The binder covers a mixed patch of the target where a helix, neighboring strands and the loops between them meet. The patch is rich in acidic side chains, broken up by lysines and a few hydrophobic residues. The target is a bacterial GCN5 family acetyltransferase, possibly only one domain of it, and the binder is a nanobody. Both the structures and the direction of every binding change were computed, and no measurement has confirmed them.

Target sequence: MNNFVISKDKSLLELDTIYSWLQHSYWASKRSKNKIKKSIENSVCYGVYDGDKQIGFARVITDWTVMYWLCDVIIDEKYRGQGIGKKLIEEVIHDDDFKDLFGYLGTKDAHTFYEAFGFVQEQEKVMIRTPDYLRNE

Starting binder sequence: DVQLVESGGGVVQPGGSLRLSCVASGYSISFFSMGWYRQAPGKEREKVAHIYIDGETFYADSAKGRFTISRDESKNTVYLQMNSLRPEDTAAYYCRAVNRQEQVVYWGQGTLVTVSS

Here is the predicted structure of the unmutated complex.
Amino acid sequence: MNNFVISKDKSLLELDTIYSWLQHSYWASKRSKNKIKKSIENSVCYGVYDGDKQIGFARVITDWTVMYWLCDVIIDEKYRGQGIGKKLIEEVIHDDDFKDLFGYLGTKDAHTFYEAFGFVQEQEKVMIRTPDYLRNE
Amino acid sequence: DVQLVESGGGVVQPGGSLRLSCVASGYSISFFSMGWYRQAPGKEREKVAHIYIDGETFYADSAKGRFTISRDESKNTVYLQMNSLRPEDTAAYYCRAVNRQEQVVYWGQGTLVTVSS
Repeated sequence: MNNFVISKDKSLLELDTIYSWLQHSYWASKRSKNKIKKSIENSVCYGVYDGDKQIGFARVITDWTVMYWLCDVIIDEKYRGQGIGKKLIEEVIHDDDFKDLFGYLGTKDAHTFYEAFGFVQEQEKVMIRTPDYLRNE
Repeated sequence: DVQLVESGGGVVQPGGSLRLSCVASGYSISFFSMGWYRQAPGKEREKVAHIYIDGETFYADSAKGRFTISRDESKNTVYLQMNSLRPEDTAAYYCRAVNRQEQVVYWGQGTLVTVSS
């Protein structure tokens, strides 16, 4: 039984670890360290820790009142397949700050995983506007 | 309660060396990951080096090859050896101790390093 800690205390976050993970993600590989730092400052963030090392991350954008957007969910590759991602998402969706809000997220390939927590694929309700510097997408 | 006291800062010429020390009291440093951060005037605080409980180290790109973090548990002290110092290394340097299992972070008060001719 692993004894992982999940915490919203941003002072525990390892920015360099989060940066490395995001650089290798399909959705944030071009995000600068300064952008990542500013996004953390303006979000609710969860870190997952095994001992003194960060092994997971999630970022929540919210107005505290109506909705939140779950972003940047990452589990260290070495720790996947151990139910850690499930525990992290459970922490978010049962958080007193979020449990009564509309929850949104985007995912390329994890639909079944998120459906287990009550997220539903909603076609035709979400529109995307790509910023100009990424126009070749 | 953990208290961290830095020392070893000072004024040095470019190319010089300094060794910073951070003496911990209250608890053994064996329970903490230890790190050094710095903050130049008008800049945000940035990580310079870190040493995990298992001895693994991390260095910021600006410090690689020039700085070495180490610890001596018998003296309850962590060190930052800074070689080949440059004017851009001028900053207040802070020691940080973190135990993520207990969700605690401690900071020292800082020691000033000035690199100038």

Residues are numbered sequentially along each chain as shown. In the starting model, CDR3 lay along the target's Ser11 and Leu12 and reached Tyr49 and Gly51. CDR2 faced the target's Glu14, Asp52 and Lys53. Framework residues Glu44 and Lys47 formed salt bridges with the target's Lys37 and Asp16. Each variant below was compared with the running best, which at first was this starting design.

The complex between the target and the Arg100→Gln variant was predicted to bind far less tightly than the running best, which therefore stayed unchanged. In CDR3, Arg100 had formed a salt bridge with the target's Glu14 and hydrogen bonds to the backbone of its Leu12 and Asp52. With Gln, the model gave no reliable placement. Gln is neutral, so the loss of the charge pairing with Glu14 probably contributed.

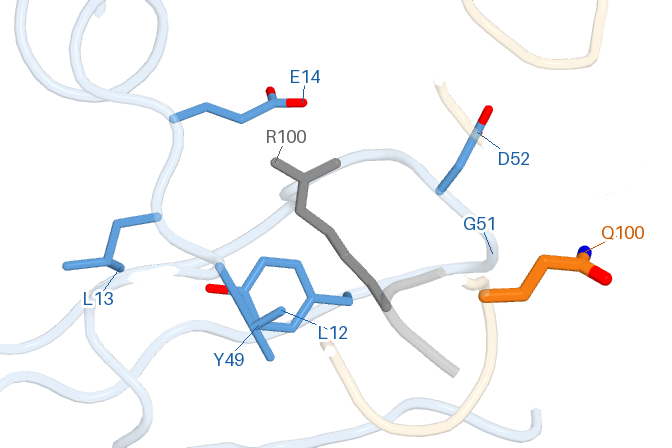
Arg100→Gln laid onto the earlier pose, near target residues Leu12, Glu14, Tyr49 and Asp52; the old side chain is gray, the new one orange and the target's residues blue. Here and below, any dashes link polar atoms that lie close in one sampled model; the text goes by what most predictions agree on, which may be fewer bonds.

In the Ser33→Leu variant, recognition of the target was predicted to be much better, and the substitution was carried forward. Ser33, in CDR1, had hydrogen-bonded to the target's Asp52; Leu33 only grazed that residue. Elsewhere, the binder's Lys47 gained a salt bridge with the target's Glu14, while Tyr52 lost its hydrogen bond to Glu14. These contacts do not account for so large a gain.

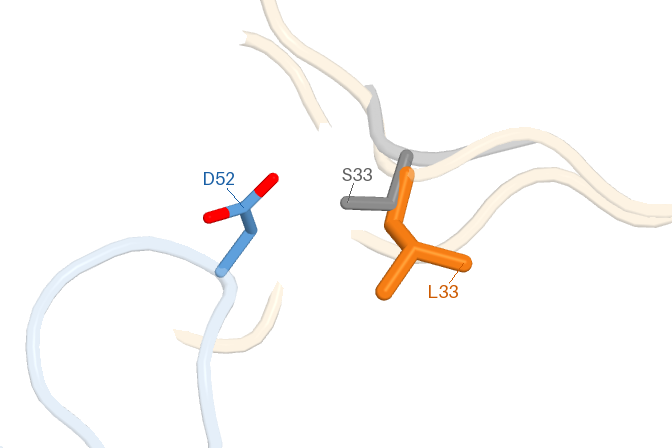
Ser33→Leu beside the target's Asp52.

In the Glu56→Arg variant, predicted recognition of the target was far poorer than in the running best, so Glu56 was kept. This CDR2 residue had formed a salt bridge with the target's Lys53. Arg carries the same charge as Lys53, so repulsion probably replaced attraction, and the variant's pose could not be trusted.

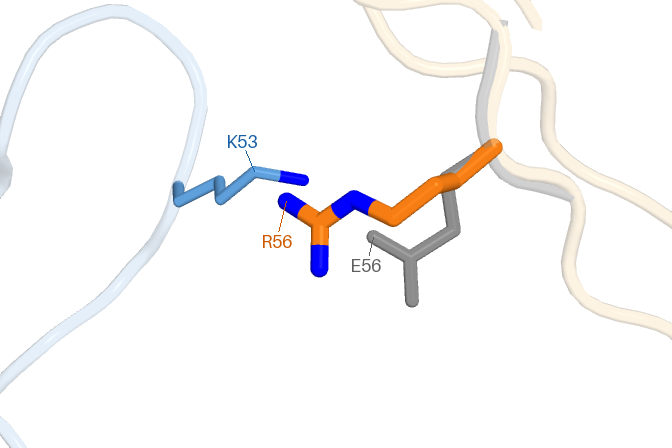
Glu56→Arg laid onto the earlier pose, near the target's Lys53.

When His50→Arg was introduced into the running best, predicted binding to the target was greatly weakened, and His50 remained. This CDR2 residue had made only marginal contact with the target's Glu14. A positive side chain might seem suited to an acidic neighbor, yet no dependable pose emerged, and the earlier contacts do not explain why.

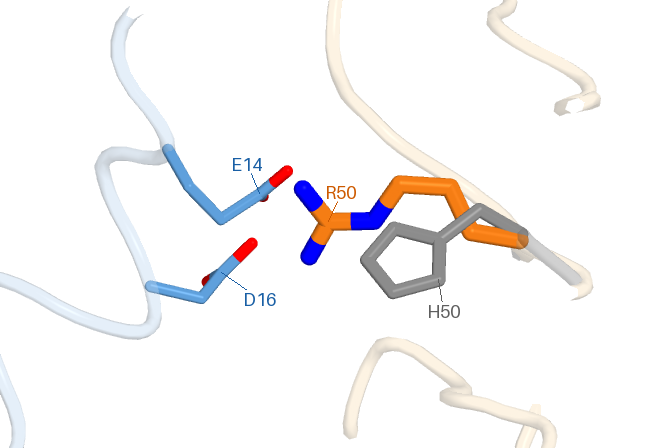
His50→Arg laid onto the earlier pose, near the target's Glu14 and Asp16.

With Arg100→Trp, the binder likely ranked far below the running best, which was left as it was. Arg100 still held its salt bridge with the target's Glu14 and its hydrogen bonds to the backbone of Leu12 and Asp52. Trp is large, aromatic and uncharged, so it could not have kept that salt bridge. The model did not settle on a credible placement.

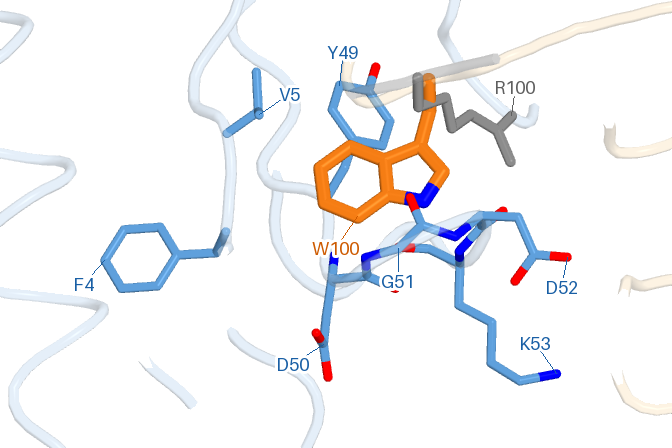
Arg100→Trp laid onto the earlier pose, near target residues Tyr49, Asp50, Asp52 and Lys53.

According to the prediction, Phe58→Asn made the binder worse at holding the target, though not drastically, and Phe58 was retained. In CDR2, Phe58 had packed against the target's Asp16, whereas Asn58 kept no lasting contact. The binder's His50 and Tyr52 each gained a hydrogen bond to the target's Glu14. Those gains apparently did not make up for losing the larger aromatic surface.

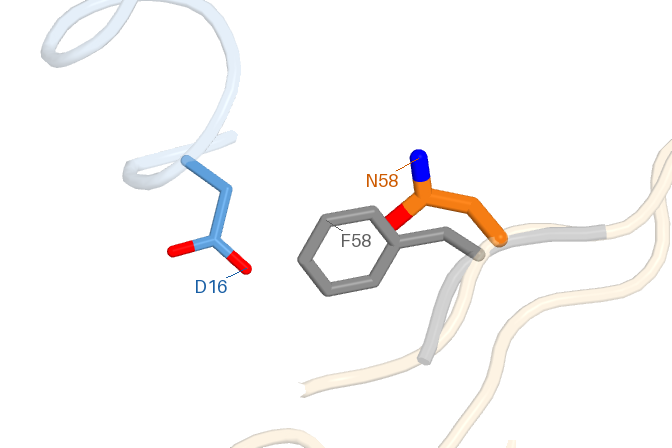
Phe58→Asn beside the target's Asp16.

The complex between the target and the His50→Lys variant was predicted to bind far less tightly than the running best, and the substitution was dropped. His50 had again offered only a slight touch to the target's Glu14. Lys, like Arg before it, left the pose uncertain. Adding a full positive charge here did not help in either form, but the contacts give no clear reason.

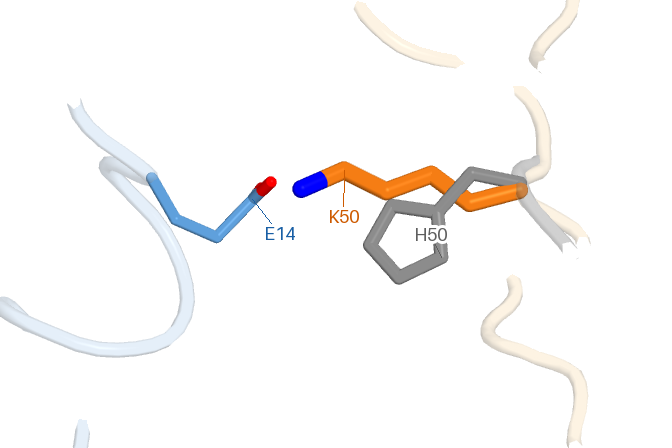
His50→Lys laid onto the earlier pose, near the target's Glu14.

In the Leu33→Ile variant, recognition of the target was predicted to be much poorer, so Leu33 stayed. Leu33 had just brushed the target's Asp52 from CDR1. Ile is similar in size and equally hydrophobic, yet the binder could no longer be placed with confidence. Nothing in the contacts explains this sensitivity.

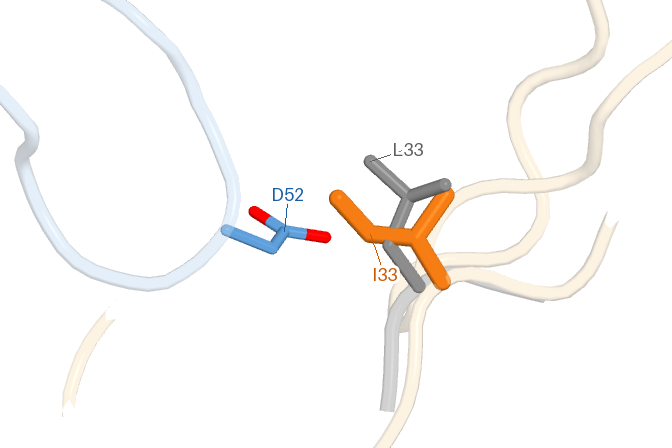
Leu33→Ile near the target's Asp52.

In the Val105→Ile variant, predicted recognition of the target was far poorer than in the running best, and Val105 was kept. In CDR3, Val105 had packed against the target's Ser11; Ile105 touched both Ser11 and Leu12. Tyr52 regained a hydrogen bond to the target's Glu14, but Lys47 lost its salt bridge with Glu14 and Arg100 its packing on Asp52. The bulkier side chain may have disturbed these neighbors, so its own extra contact was no advantage.

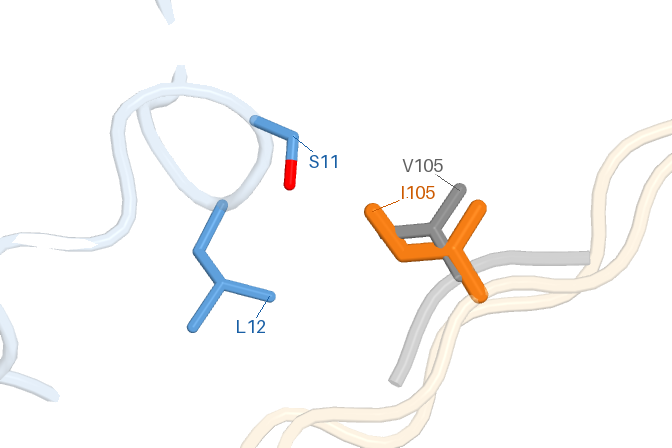
Val105→Ile beside the target's Ser11 and Leu12.

When Arg100→Tyr was introduced into the running best, predicted binding to the target was greatly weakened, and Arg100 was retained. The residue being replaced supplied the salt bridge with the target's Glu14 as well as hydrogen bonds to the backbone of Leu12 and Asp52. Tyr can hydrogen-bond but is normally uncharged, so it could not replace the salt bridge. Its pose was unreliable.

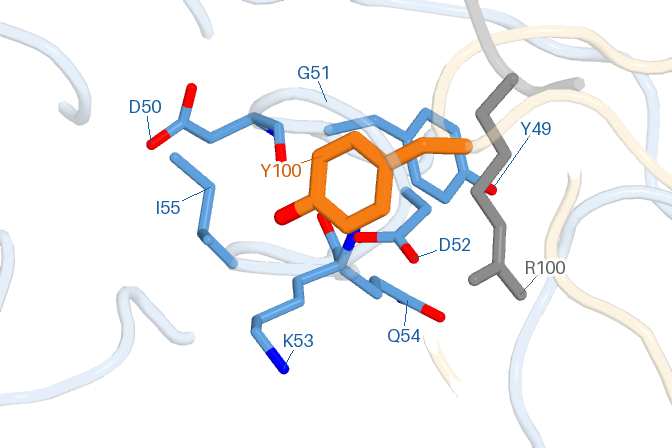
Arg100→Tyr laid onto the earlier pose, near target residues Tyr49, Asp50, Asp52 and Lys53.

With Asp54→Gly, the binder likely ranked far below the running best, which kept Asp54. This CDR2 side chain had formed a salt bridge with the target's Lys53. Gly has no side chain with which to do so, a probable part of the loss, and the model found no convincing placement.

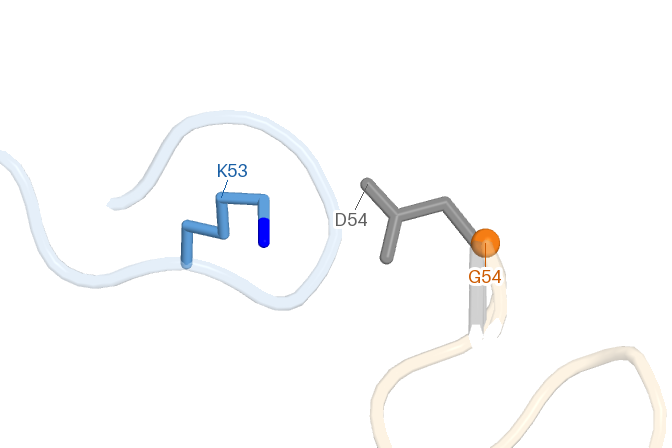
Asp54→Gly laid onto the earlier pose, near the target's Lys53.

According to the prediction, Arg100→Lys made the binder better at holding the target, and it became part of the running best. Lys100 kept the salt bridge with the target's Glu14 and the hydrogen bonds to the backbone of Leu12 and Asp52. It gave up packing on Leu12 but packed on Glu14, Tyr49 and Asp52, while the binder's Gln101 newly packed on Val5. Retaining the positive charge probably let Lys succeed where neutral replacements had not.

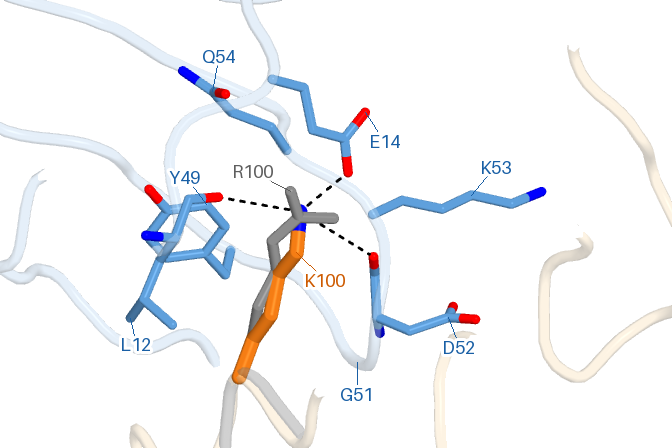
Arg100→Lys among target residues Leu12, Glu14, Tyr49 and Asp52.

The complex between the target and the Tyr52→Arg variant was predicted to bind more tightly than the running best, and the substitution was carried forward. In CDR2, Tyr52 had packed on the target's Asp52 and Lys53. Arg52 kept that packing and added a salt bridge with Glu14 and a hydrogen bond to the backbone of Asp52. Asp54 and Glu56 lost their salt bridges with Lys53, but the new charge pairing with Glu14 plausibly outweighed this.

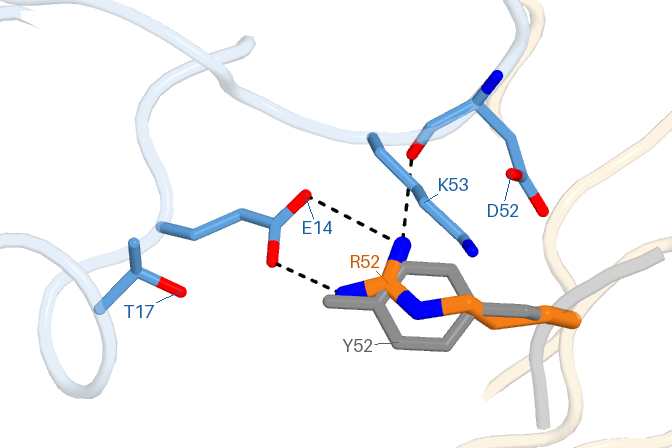
Tyr52→Arg near the target's Glu14, Asp52 and Lys53.

In the Lys100→Arg variant, which restored the original residue, recognition of the target was predicted to be much poorer, so Lys100 stayed. Arg100 hydrogen-bonded to the backbone of the target's Leu12 and Asp52, but lacked the salt bridge with Glu14 that Lys100 had made. The binder's Arg52 gained a salt bridge with Asp52, while Gln101 lost its hydrogen bond to the backbone of Tyr49. Losing the Glu14 pairing may explain part of the drop.

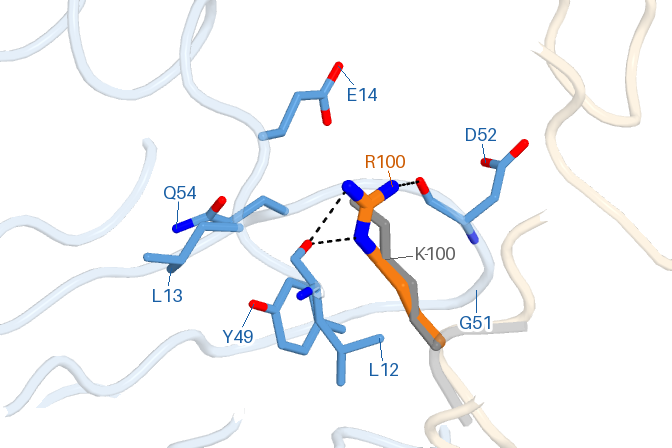
Lys100→Arg among target residues Leu12, Glu14, Tyr49 and Asp52.

In the Arg52→Lys variant, predicted recognition of the target was far poorer than in the running best, and Arg52 was retained. Lys52 still packed on the target's Asp52 but lost the salt bridge with Glu14, the hydrogen bond to the backbone of Asp52 and the packing on Lys53. The binder's Lys47 switched its salt bridge from Asp16 to Glu14. Positive charge alone was evidently not enough here.

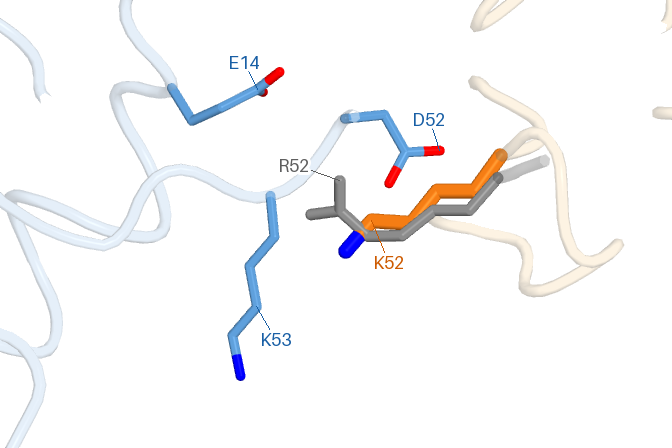
Arg52→Lys near the target's Glu14, Asp52 and Lys53.

When Val104→Pro was introduced into the running best, predicted binding to the target was greatly weakened, and Val104 remained. This CDR3 residue had no steady contact with the target, so no lost contact of its own explains the result. Pro restricts the backbone, which may have upset the loop; the pose was not dependable.

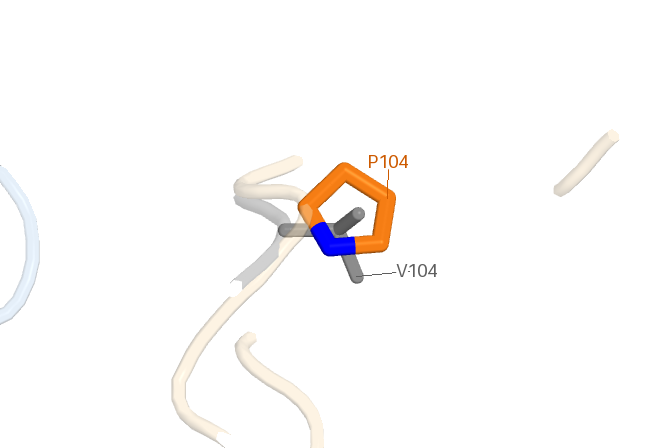
Val104→Pro laid onto the earlier pose, with no target residue close enough to be drawn.

With Ile53→Pro, the binder likely ranked far below the running best, which kept Ile53. In CDR2, Ile53 had packed on the target's Asp52 and hydrogen-bonded to it through its own backbone. Pro alters the backbone at just that point, a likely reason that no trustworthy placement was found.

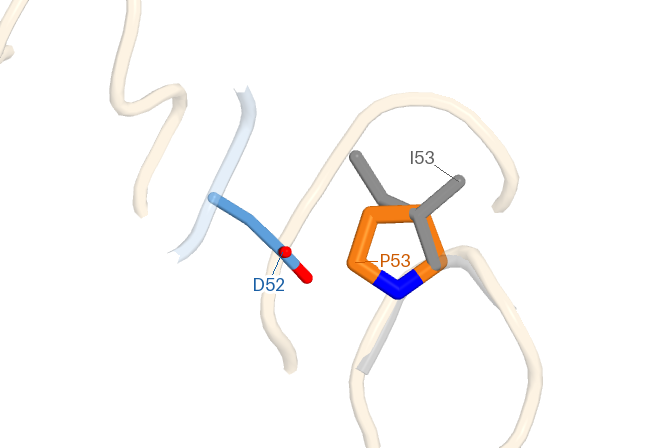
Ile53→Pro laid onto the earlier pose, near the target's Asp52.

The overall best design therefore carried Ser33→Leu, Arg100→Lys and Tyr52→Arg, and was predicted to bind far more tightly than the starting binder.

Final binder sequence: DVQLVESGGGVVQPGGSLRLSCVASGYSISFFLMGWYRQAPGKEREKVAHIRIDGETFYADSAKGRFTISRDESKNTVYLQMNSLRPEDTAAYYCRAVNKQEQVVYWGQGTLVTVSS

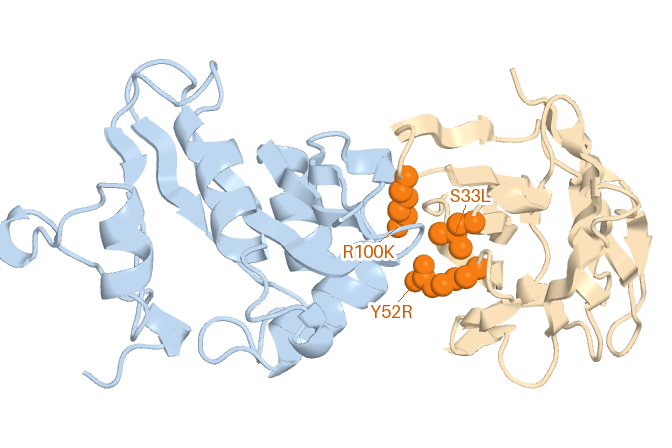
The whole final complex, with the target pale blue, the binder pale orange and the side chains that differ from the start shown as orange spheres.

For this target, the predictions favored positive side chains facing Glu14, but only in particular forms: Lys at binder position 100 and Arg at 52. Neutral replacements at 100 fared badly, and so did exchanging Lys for Arg there or Arg for Lys at 52 in the later background. Adding Arg or Lys at position 50 is best avoided.

The predictions also favored an aromatic residue at 58 against the target's Asp16, Val at 105 beside Ser11, and Ile at 53, whose backbone bonded to Asp52. Pro was unfavorable at both 53 and 104. Leu was preferred at 33 over Ser and Ile, for reasons the contacts leave open.

Acidic residues at 54 and 56 looked worth keeping near the target's Lys53. That advice is less certain, because their losing substitutions were tried before Arg52 was present, and the final model no longer showed either salt bridge. The final model also kept Glu44 paired with Lys37, Lys47 with Asp16, and Arg96, Gln101 and Gln103 in contact with the target. None of these five was varied, so their importance remains untested even by prediction.